Nanobody candidates against the putative integrase of prophage CP-933C from Xenorhabdus bovienii

The target is the putative integrase of prophage CP-933C from Xenorhabdus bovienii, and the binder is a nanobody; residues are numbered sequentially along each chain as shown.

Target sequence: MAAELNKLSDKKLKALHGKERNVIEFFADGAGLSAKASKVGGISWVFTYRLDGKKLNRLTIGRYPDMPLKQARETRDKCRNWLSSGKDPKLQFNLAMQESLKPVTVKDSIEYWVMYSIR

Starting nanobody: QVQLQESGGGLVQAGGSLRLSCAASGSSLSNYIFGWYRQAPGKEREFVAGIIFVELTIYADSVKGRFTISRDNDTVYLQMNSLKPEDTAVYYCAALDILLVLGGGSAAYWGQGTQVTVSS

Modelled complex:
Amino acid sequence: MAAELNKLSDKKLKALHGKERNVIEFFADGAGLSAKASKVGGISWVFTYRLDGKKLNRLTIGRYPDMPLKQARETRDKCRNWLSSGKDPKLQFNLAMQESLKPVTVKDSIEYWVMYSIR
Amino acid sequence: QVQLQESGGGLVQAGGSLRLSCAASGSSLSNYIFGWYRQAPGKEREFVAGIIFVELTIYADSVKGRFTISRDNDTVYLQMNSLKPEDTAVYYCAALDILLVLGGGSAAYWGQGTQVTVSS
Repeated sequence: MAAELNKLSDKKLKALHGKERNVIEFFADGAGLSAKASKVGGISWVFTYRLDGKKLNRLTIGRYPDMPLKQARETRDKCRNWLSSGKDPKLQFNLAMQESLKPVTVKDSIEYWVMYSIR
Repeated sequence: QVQLQESGGGLVQAGGSLRLSCAASGSSLSNYIFGWYRQAPGKEREFVAGIIFVELTIYADSVKGRFTISRDNDTVYLQMNSLKPEDTAVYYCAALDILLVLGGGSAAYWGQGTQVTVSS
């Protein structure tokens, strides 16, 4: 049998969210995605991976319910696509962030700046 | 729909420290990349620091080792140490939806800015 994917459900997450517990618990969804349930009932999304068989890496990618299950899975799938191409998800997110936060053109920056500055 | 409000700017002597805050409100904030930009008069707005999720950070080379971006729930911080006169600028908080970013689109929300002035 292939390893199970998409093991979590909205029903389970709703039951976990807000529930106090004695220890931190991880509930796997598959392919490296887990819901981490804190002692006070907070739920965060954790993506765990290895690059080239090396040290285990963990990346906290969001929090439930602000990031719903579907979105957490989409983020995991993007990370898996990068890994299949030998790319480190941490580096890929940093590159995407840097490119997206730069102005597209000087004109675009001027128009946005004028809208939020004194004119 | 995200609204951002910066605070914590001011006048400080070279070598001093300031901590900027960006209070974010709106829909789900865990879906957003946050960044700090700065702009001195007559210059283009430049990237300072960014944070994705709660822990992935990136810094401009000019501030590495001196500035630290962090996030606590709805508030994003920029701790600025060892300030220099060339750090003088209006500092802006920015937010972008990560899924739009990954899909190749971009729609940034910006704060109003907070002035930082570093005297010699």

Every structure and every binding effect described here was computed from models; none was measured in a laboratory.

The first candidate carried I58Y/V101L, and its predicted affinity was about the same as that of the starting design, which stayed the best design so far. Binder residue 58 sits in CDR2. As isoleucine it lay against N94, M97 and Q98 on a target helix; as tyrosine it kept N94 and made a side-chain hydrogen bond to the backbone of K90. In CDR3, V101 had touched A96 and S100, and L101 kept only A96. The binder also shifted in the model, and L102 lost its contact with W82. The new polar contact may have roughly paid for the lost greasy ones.

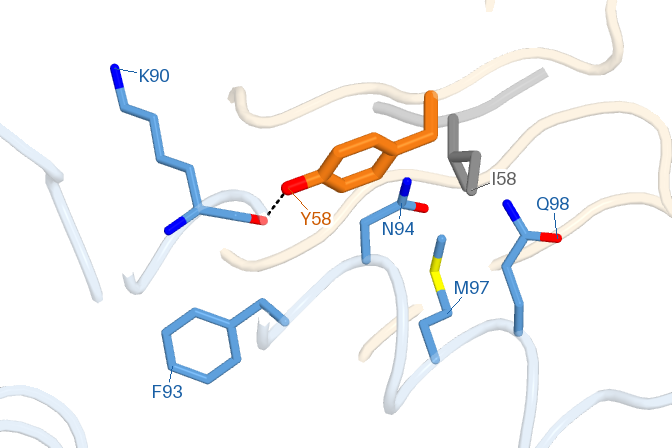
Close-up of I58Y, with the old side chain in gray, the new one in orange and target residues K90, F93, N94, M97 and Q98 in blue. Here and below, any dashes link polar atoms that lie close in one sampled model; the text follows the consensus of the predictions, so the two can differ.

The next candidate, F53N/V101T, was expected to be a weaker binder than the starting design, so it was set aside. F53, in CDR2, had rested on T60 and I61 of a target strand and on F93 of the helix beside it. V101 had touched A96 and S100. The model gave no trustworthy placement for the mutated binder, so no replacement contacts can be described. Both mutations put a more polar side chain where a greasy one had been, which probably suits a surface containing I61 and F93 less well, but the two effects cannot be separated.

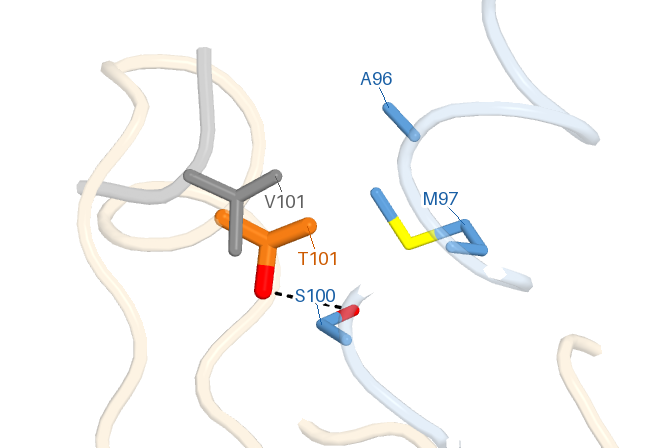
Close-up of V101T, with target residues A96, M97 and S100.

G50K was tested alone, and it was predicted to weaken binding by a large margin; the starting design was kept. G50 is a CDR2 residue with no side chain beyond a hydrogen, and it had only a slight contact with the target's M97. The model could not settle on a binding arrangement for the lysine version. A long, charged side chain probably fits poorly at a close, largely greasy spot. Since nothing else changed, the drop belongs to this mutation.

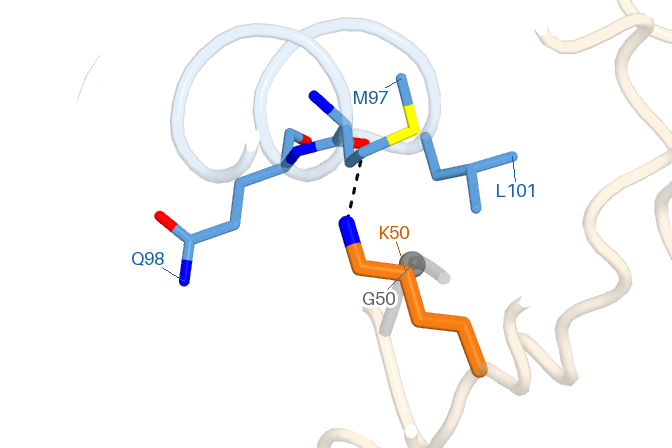
Close-up of G50K, with target residues M97, Q98 and L101.

The candidate S28A/N31T/V54D was computed to be unfavorable relative to the starting design and was not carried forward. In CDR1, the side chain of S28 had hydrogen-bonded to the backbone of D66, in a target loop, and N31 had both hydrogen-bonded to Q71 and lain against it. In CDR2, V54 had touched T60. No reliable placement was found for the triple mutant. Alanine has no hydroxyl, so the S28 bond could not have been kept, though the prediction does not show how much each mutation contributed.

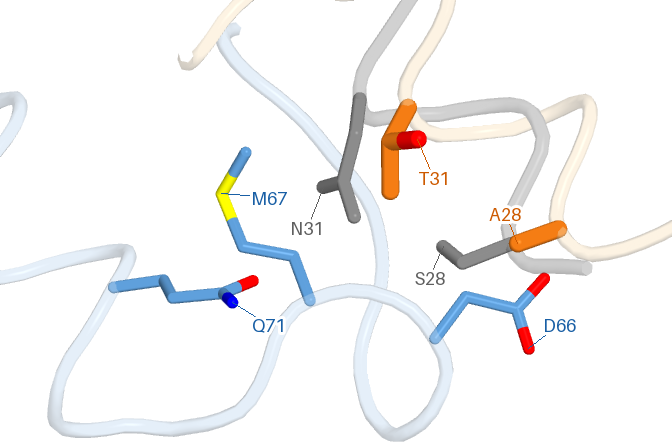
Close-up of N31T and S28A, with target residues D66, M67 and Q71.

For S28F/Y109F the predicted effect was negative, and the starting design remained the best design so far. S28 again lost its hydroxyl, this time to a large aromatic ring, so its side-chain hydrogen bond to the backbone of D66 was no longer possible. Y109, in CDR3, had no steady contact with the target to begin with. The model was again unsure where the binder would sit. Losing the S28 bond is a plausible cause, but the pairing leaves that unproven.

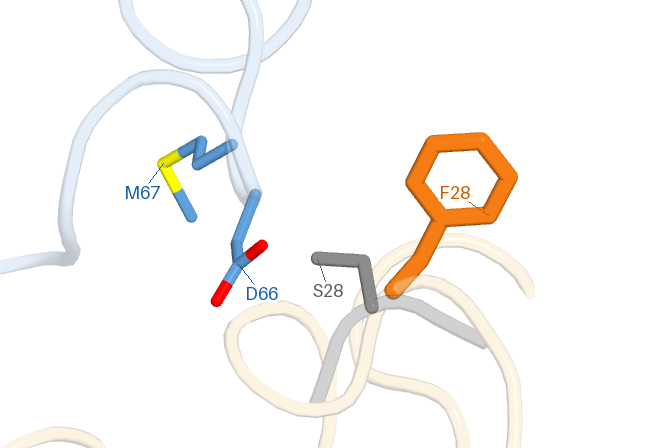
Close-up of S28F, with the variant laid onto the earlier design's pose and target residues D66 and M67 shown.

I58Y was then tried by itself, and no clear change in affinity was expected; the starting design was retained. As in the earlier pair, the isoleucine's contacts with N94, M97 and Q98 gave way to contact with N94 and a side-chain hydrogen bond to the backbone of K90, and the binder shifted. The likely reading is again an even trade between greasy contact and a polar bond. Adding V101L to this mutation had therefore made no visible difference in the prediction.

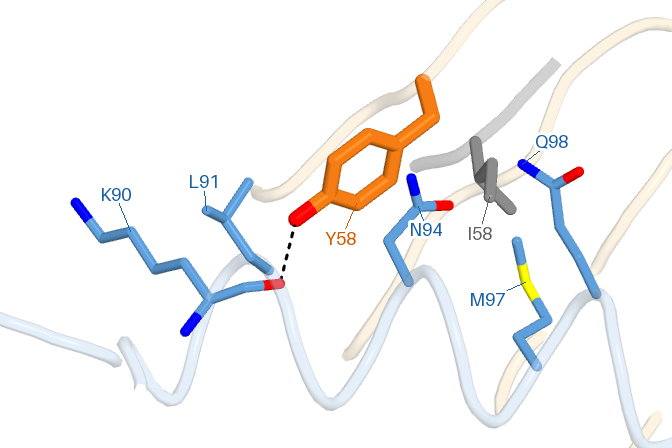
Close-up of I58Y on its own, with target residues K90, L91, N94, M97 and Q98.

S30D/G35I/L96Q was expected to reduce affinity strongly, and it was dropped. S30, in CDR1, had made only light contact with the stretch of target from I61 to M67. G35, also in CDR1, had no steady target contact. L96, in CDR3, had lain against S100 and L101. No dependable pose emerged for the triple mutant. Glutamine is more polar than leucine and probably a poorer partner for L101, but the size of the drop cannot be assigned to any one of the three.

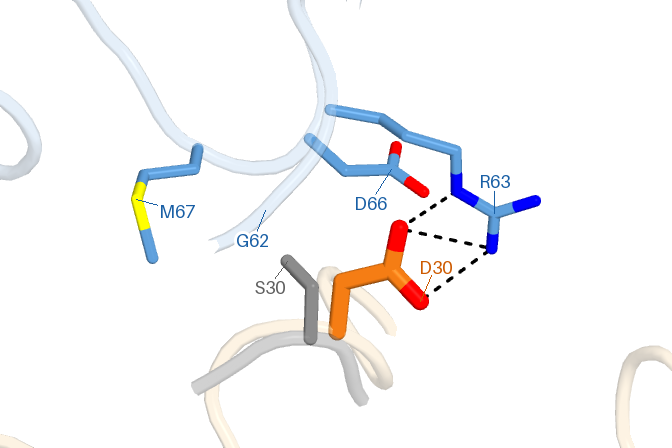
Close-up of S30D, with target residues G62, R63, D66 and M67.

G50A/F53K/V101I was also computed to be strongly unfavorable, leaving the starting design in place. G50 had brushed M97, F53 had covered T60, I61 and F93, and V101 had touched A96 and S100. The model offered no confident arrangement for the new binder. Replacing the aromatic ring of F53 with a charged lysine probably sacrifices greasy contact with I61 and F93. The other two mutations are milder in chemistry, yet their share of the loss is unknown.

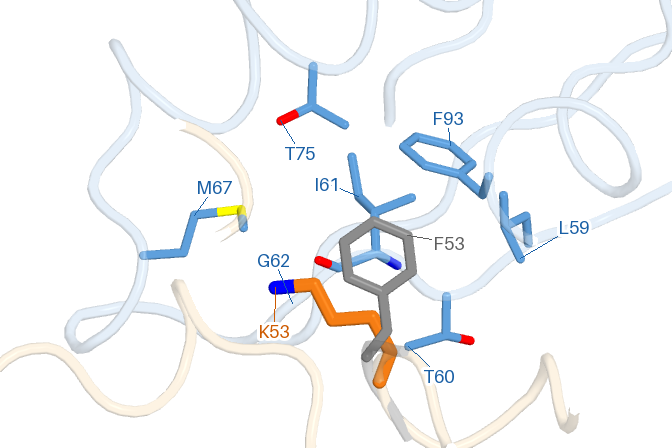
Close-up of F53K, with the variant laid onto the earlier design's pose and target residues L59, T60, I61, G62, M67, T75 and F93 shown.

With I33R/I51F the binder was expected to be weaker than the starting design, and the pair was not kept. I33, in CDR1, had lain against M97. I51, in CDR2, had made only passing contact with the same residue. Where the mutated binder would sit remained unclear in the model. Putting a positive charge where isoleucine met the greasy M97 is a likely problem, though I51F may also have contributed.

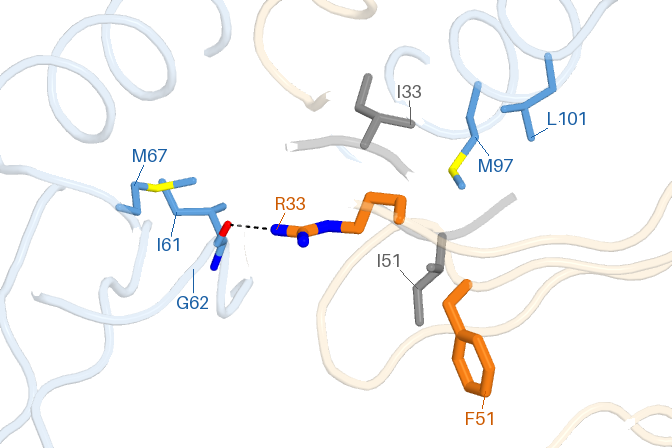
Close-up of I33R and I51F, with target residues I61, G62, M67, M97 and L101.

V54D, now on its own, left predicted affinity essentially unchanged, so the starting design stayed in place. V54 had touched T60; D54 instead formed a salt bridge with R63, an attraction between opposite charges. The binder shifted, N31 gained contact with D66 and a hydrogen bond to the backbone of R63, and F53 reached G62 but lost F93. These gains and losses may have cancelled. Because V54D alone was neutral, the earlier loss with S28A/N31T/V54D more likely involved the two CDR1 mutations, alone or in combination.

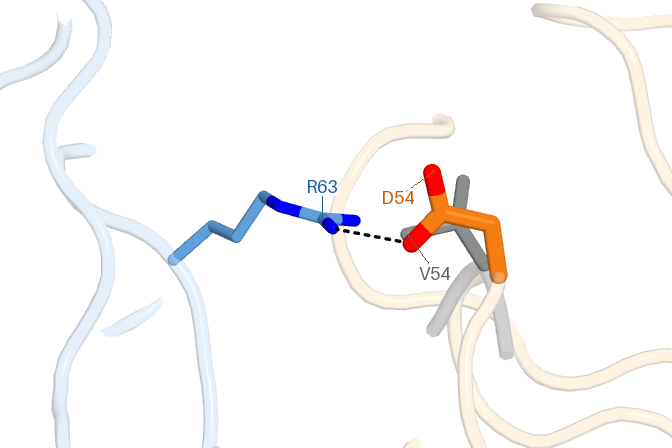
Close-up of V54D, with the old binder laid onto the new pose and target residue R63 shown.

G50F/E55K was predicted to weaken binding severely, and the starting design was kept. G50 had only grazed M97, and E55, also in CDR2, had only grazed T60. The model found no convincing pose with phenylalanine and lysine in their places. The bulk of phenylalanine at a glycine position is a probable cause, but E55K also reversed a charge, and the pair does not separate the two.

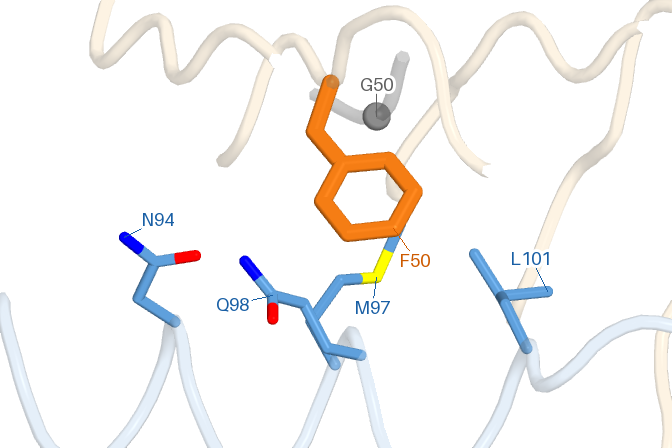
Close-up of G50F, with target residues N94, M97, Q98 and L101.

N31F was predicted to strengthen binding, and it became the best design so far. N31 had hydrogen-bonded to Q71 and lain against it; F31 kept the contact but not the bond. The binder shifted as well: I33 gained F93, V54 gained G62, and the side chain of Y37, a framework residue, hydrogen-bonded to the backbone of M97. L99 lost its contact with Q71. The improvement may owe more to this resettling than to the new ring itself, since F31 made no new contact of its own.

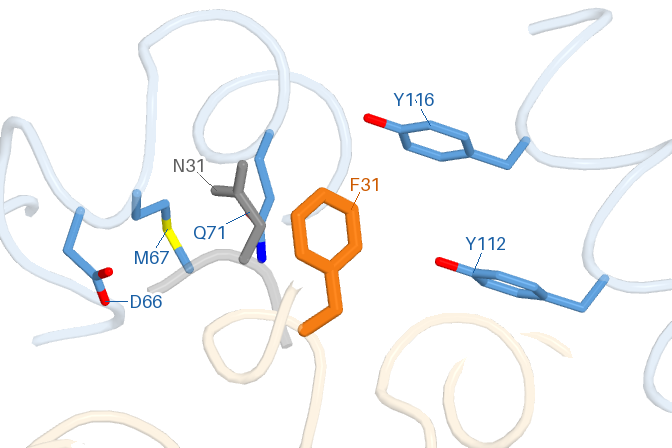
Close-up of N31F, with target residues D66, M67, Q71, Y112 and Y116.

The next candidate applied F31N/I58Y/L102E to that design, and it was expected to be a stronger binder still; it became the best design so far. N31 regained its hydrogen bond to Q71. Y58 exchanged contact with M97 for a side-chain hydrogen bond to the backbone of K90, keeping N94. In CDR3, L102 had lain against K78, W82 and F93, while E102 only skimmed A96 and E99. The backbones of L99 and V101 each gained a hydrogen bond to K78, and L99 lost Y116. The contacts given up by L102 make the gain hard to explain, and no single mutation can be credited.

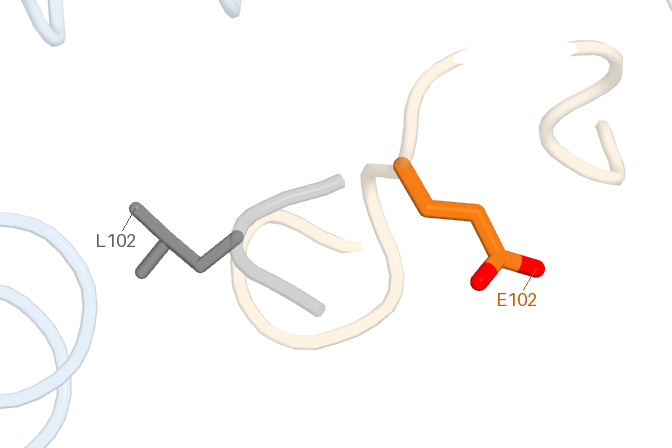
Close-up of L102E, with the old binder laid onto the new pose and no target residue close enough to be drawn.

V101L/A107L was computed to be unfavorable against this new best, which was retained. V101 now touched W82 and F93, with its backbone hydrogen-bonded to K78. L101 kept that bond and F93, but traded W82 for A96. A107, in CDR3, had touched V104 in a target loop, and L107 had no steady contact. Elsewhere, F53 lost L59, I98 lost F93, and V54 lost a backbone-to-backbone hydrogen bond with T60, while the backbone of S30 gained one to Q71. The scattered losses are consistent with a poorer fit, but neither mutation can be blamed alone.

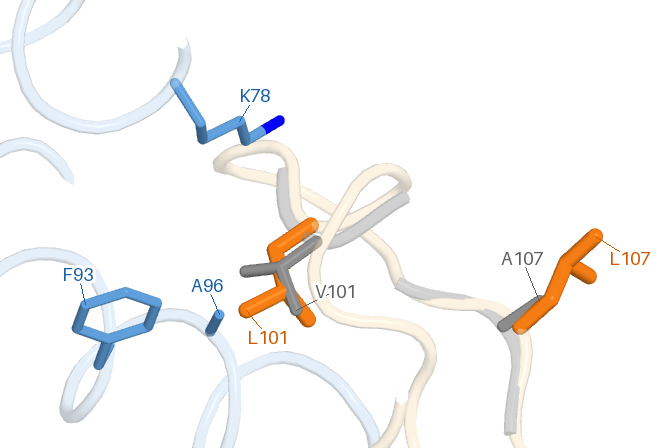
Close-up of V101L and A107L, with the old binder laid onto the new pose and target residues K78, F93 and A96 shown.

S30E/E55Q was predicted to bind about as well as the best design so far, which was left unchanged. S30 had used its side chain to hydrogen-bond to the backbone of D66 and had touched D66 and M67. E30 kept both contacts, added G62, and hydrogen-bonded to the backbone of R63 instead. E55 had hydrogen-bonded to T60, a link that Q55 did not hold. One polar contact gained at position 30 may have made up for the one lost at 55.

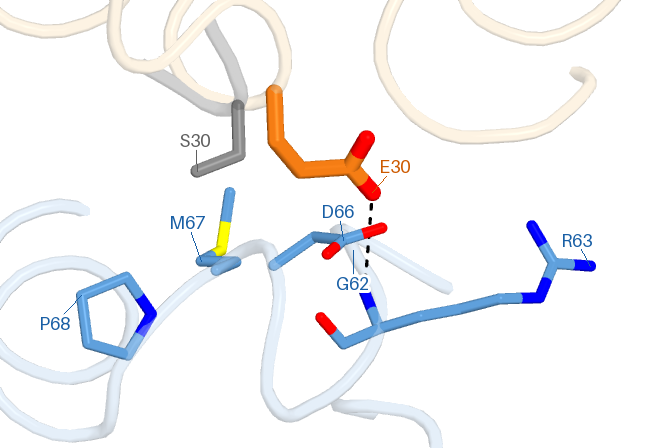
Close-up of S30E, with target residues G62, R63, D66, M67 and P68.

With I52V/V54I the predicted effect was positive, and the pair was carried forward as the best design so far. Both positions are in CDR2. V52 kept contact with F93 but lost M97. I54 kept T60, G62 and R63, although its backbone-to-backbone hydrogen bond with T60 disappeared. Y58 gained contact with F93. Both mutations kept a branched, greasy side chain while adjusting its size, which may have improved the local fit; the pair does not show which one mattered more.

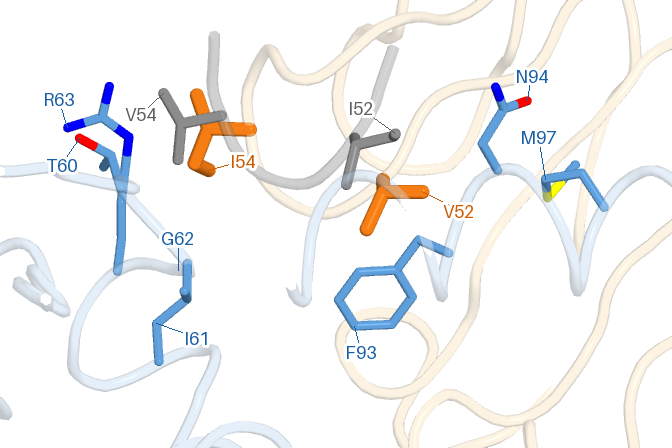
Close-up of V54I and I52V, with target residues T60, I61, G62, R63, F93, N94 and M97.

F34V changed predicted affinity little, if at all, and the best design so far was kept. F34, in CDR1, had only a faint contact with M97, and V34 had none that lasted. Y58 picked up M97, and the backbone of G105 gained a hydrogen bond to E99. Against that, S30 lost its hydrogen bond to the backbone of D66 and its contact with M67, and V101 lost F93. A residue so marginal to the interface would be expected to have little direct influence.

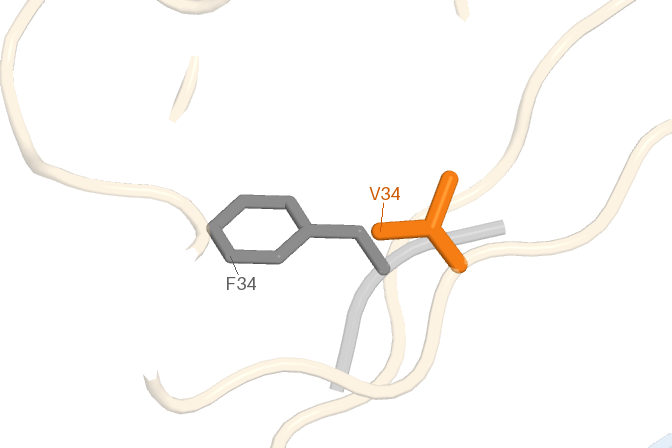
Close-up of F34V, with no target residue close enough to be drawn.

I54Y/Y58T/L99M was expected to reduce affinity sharply, and it was rejected. Y54 kept R63 but lost T60 and G62. T58 formed a hydrogen bond to N94 but gave up the one to the backbone of K90, along with contact with F93. In CDR3, M99 still touched E74 and added K78, but lost its backbone hydrogen bond to K78. F53 and E55 each gained a link to T60, while N31 lost its hydrogen bond to Q71. Threonine is smaller than tyrosine and has no ring, which may explain part of the drop, though three mutations were made together.

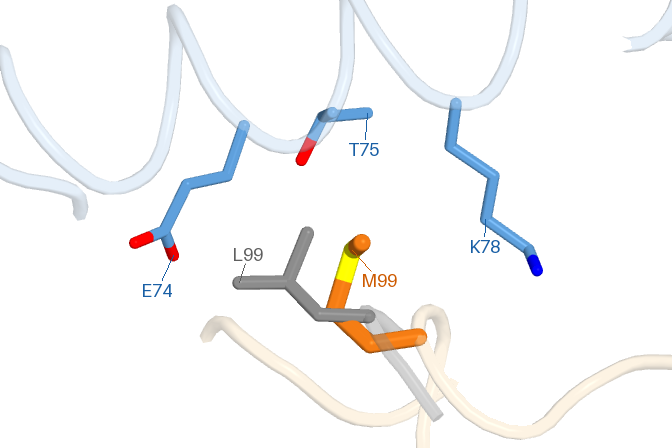
Close-up of L99M, with target residues E74, T75 and K78.

The overall best was therefore the design carrying I52V/V54I/I58Y/L102E relative to the start, and it was predicted to bind far more strongly than the starting nanobody.

Best design: QVQLQESGGGLVQAGGSLRLSCAASGSSLSNYIFGWYRQAPGKEREFVAGIVFIELTYYADSVKGRFTISRDNDTVYLQMNSLKPEDTAVYYCAALDILLVEGGGSAAYWGQGTQVTVSS

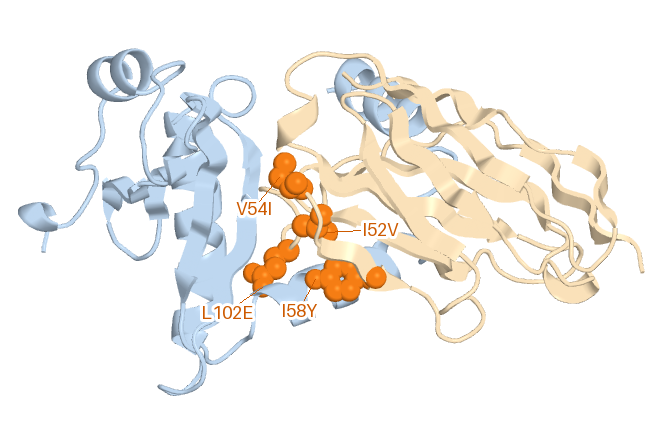
The whole final complex, with the target in pale blue, the binder in pale orange and the side chains that differ from the start as orange spheres.

For this target, the predictions favor a binder that meets the greasy helix face around F93, M97 and L101 with matching side chains. In the best design, I33, V52, F53, Y58, I98 and V101 do this, helped by Y37 and F47 from the framework. Position 53 appears to want an aromatic ring: asparagine and lysine there both appeared in weaker candidates, though never alone. Position 54 favors isoleucine beside T60, G62 and R63; aspartate was neutral, and tyrosine appeared only in a losing triple. Tyrosine at 58 offers a hydrogen bond to the backbone of K90, but by itself it brought no predicted gain.

The polar edge is best met by small or polar CDR1 side chains. S30 reaches D66 and Q71, and N31 bonds to Q71, although phenylalanine at 31 also did well in one setting. S28 is best left alone, since both replacements came in weaker candidates, even though its bond to D66 is not among the contacts of the best design. In CDR3, valine at 101 is the safest choice: leucine was neutral in one pair and unfavorable in another. Glutamate at 102 is part of the best design, but its own value remains unexplained.

The clearest thing to avoid is a side chain at G50. Lysine alone was predicted to be very harmful, and alanine and phenylalanine both appeared in strongly weakened combinations. The predictions also advise against placing charge at position 33, where isoleucine meets M97, though that evidence comes from a pair. Position 34 looks tolerant and offers little to gain.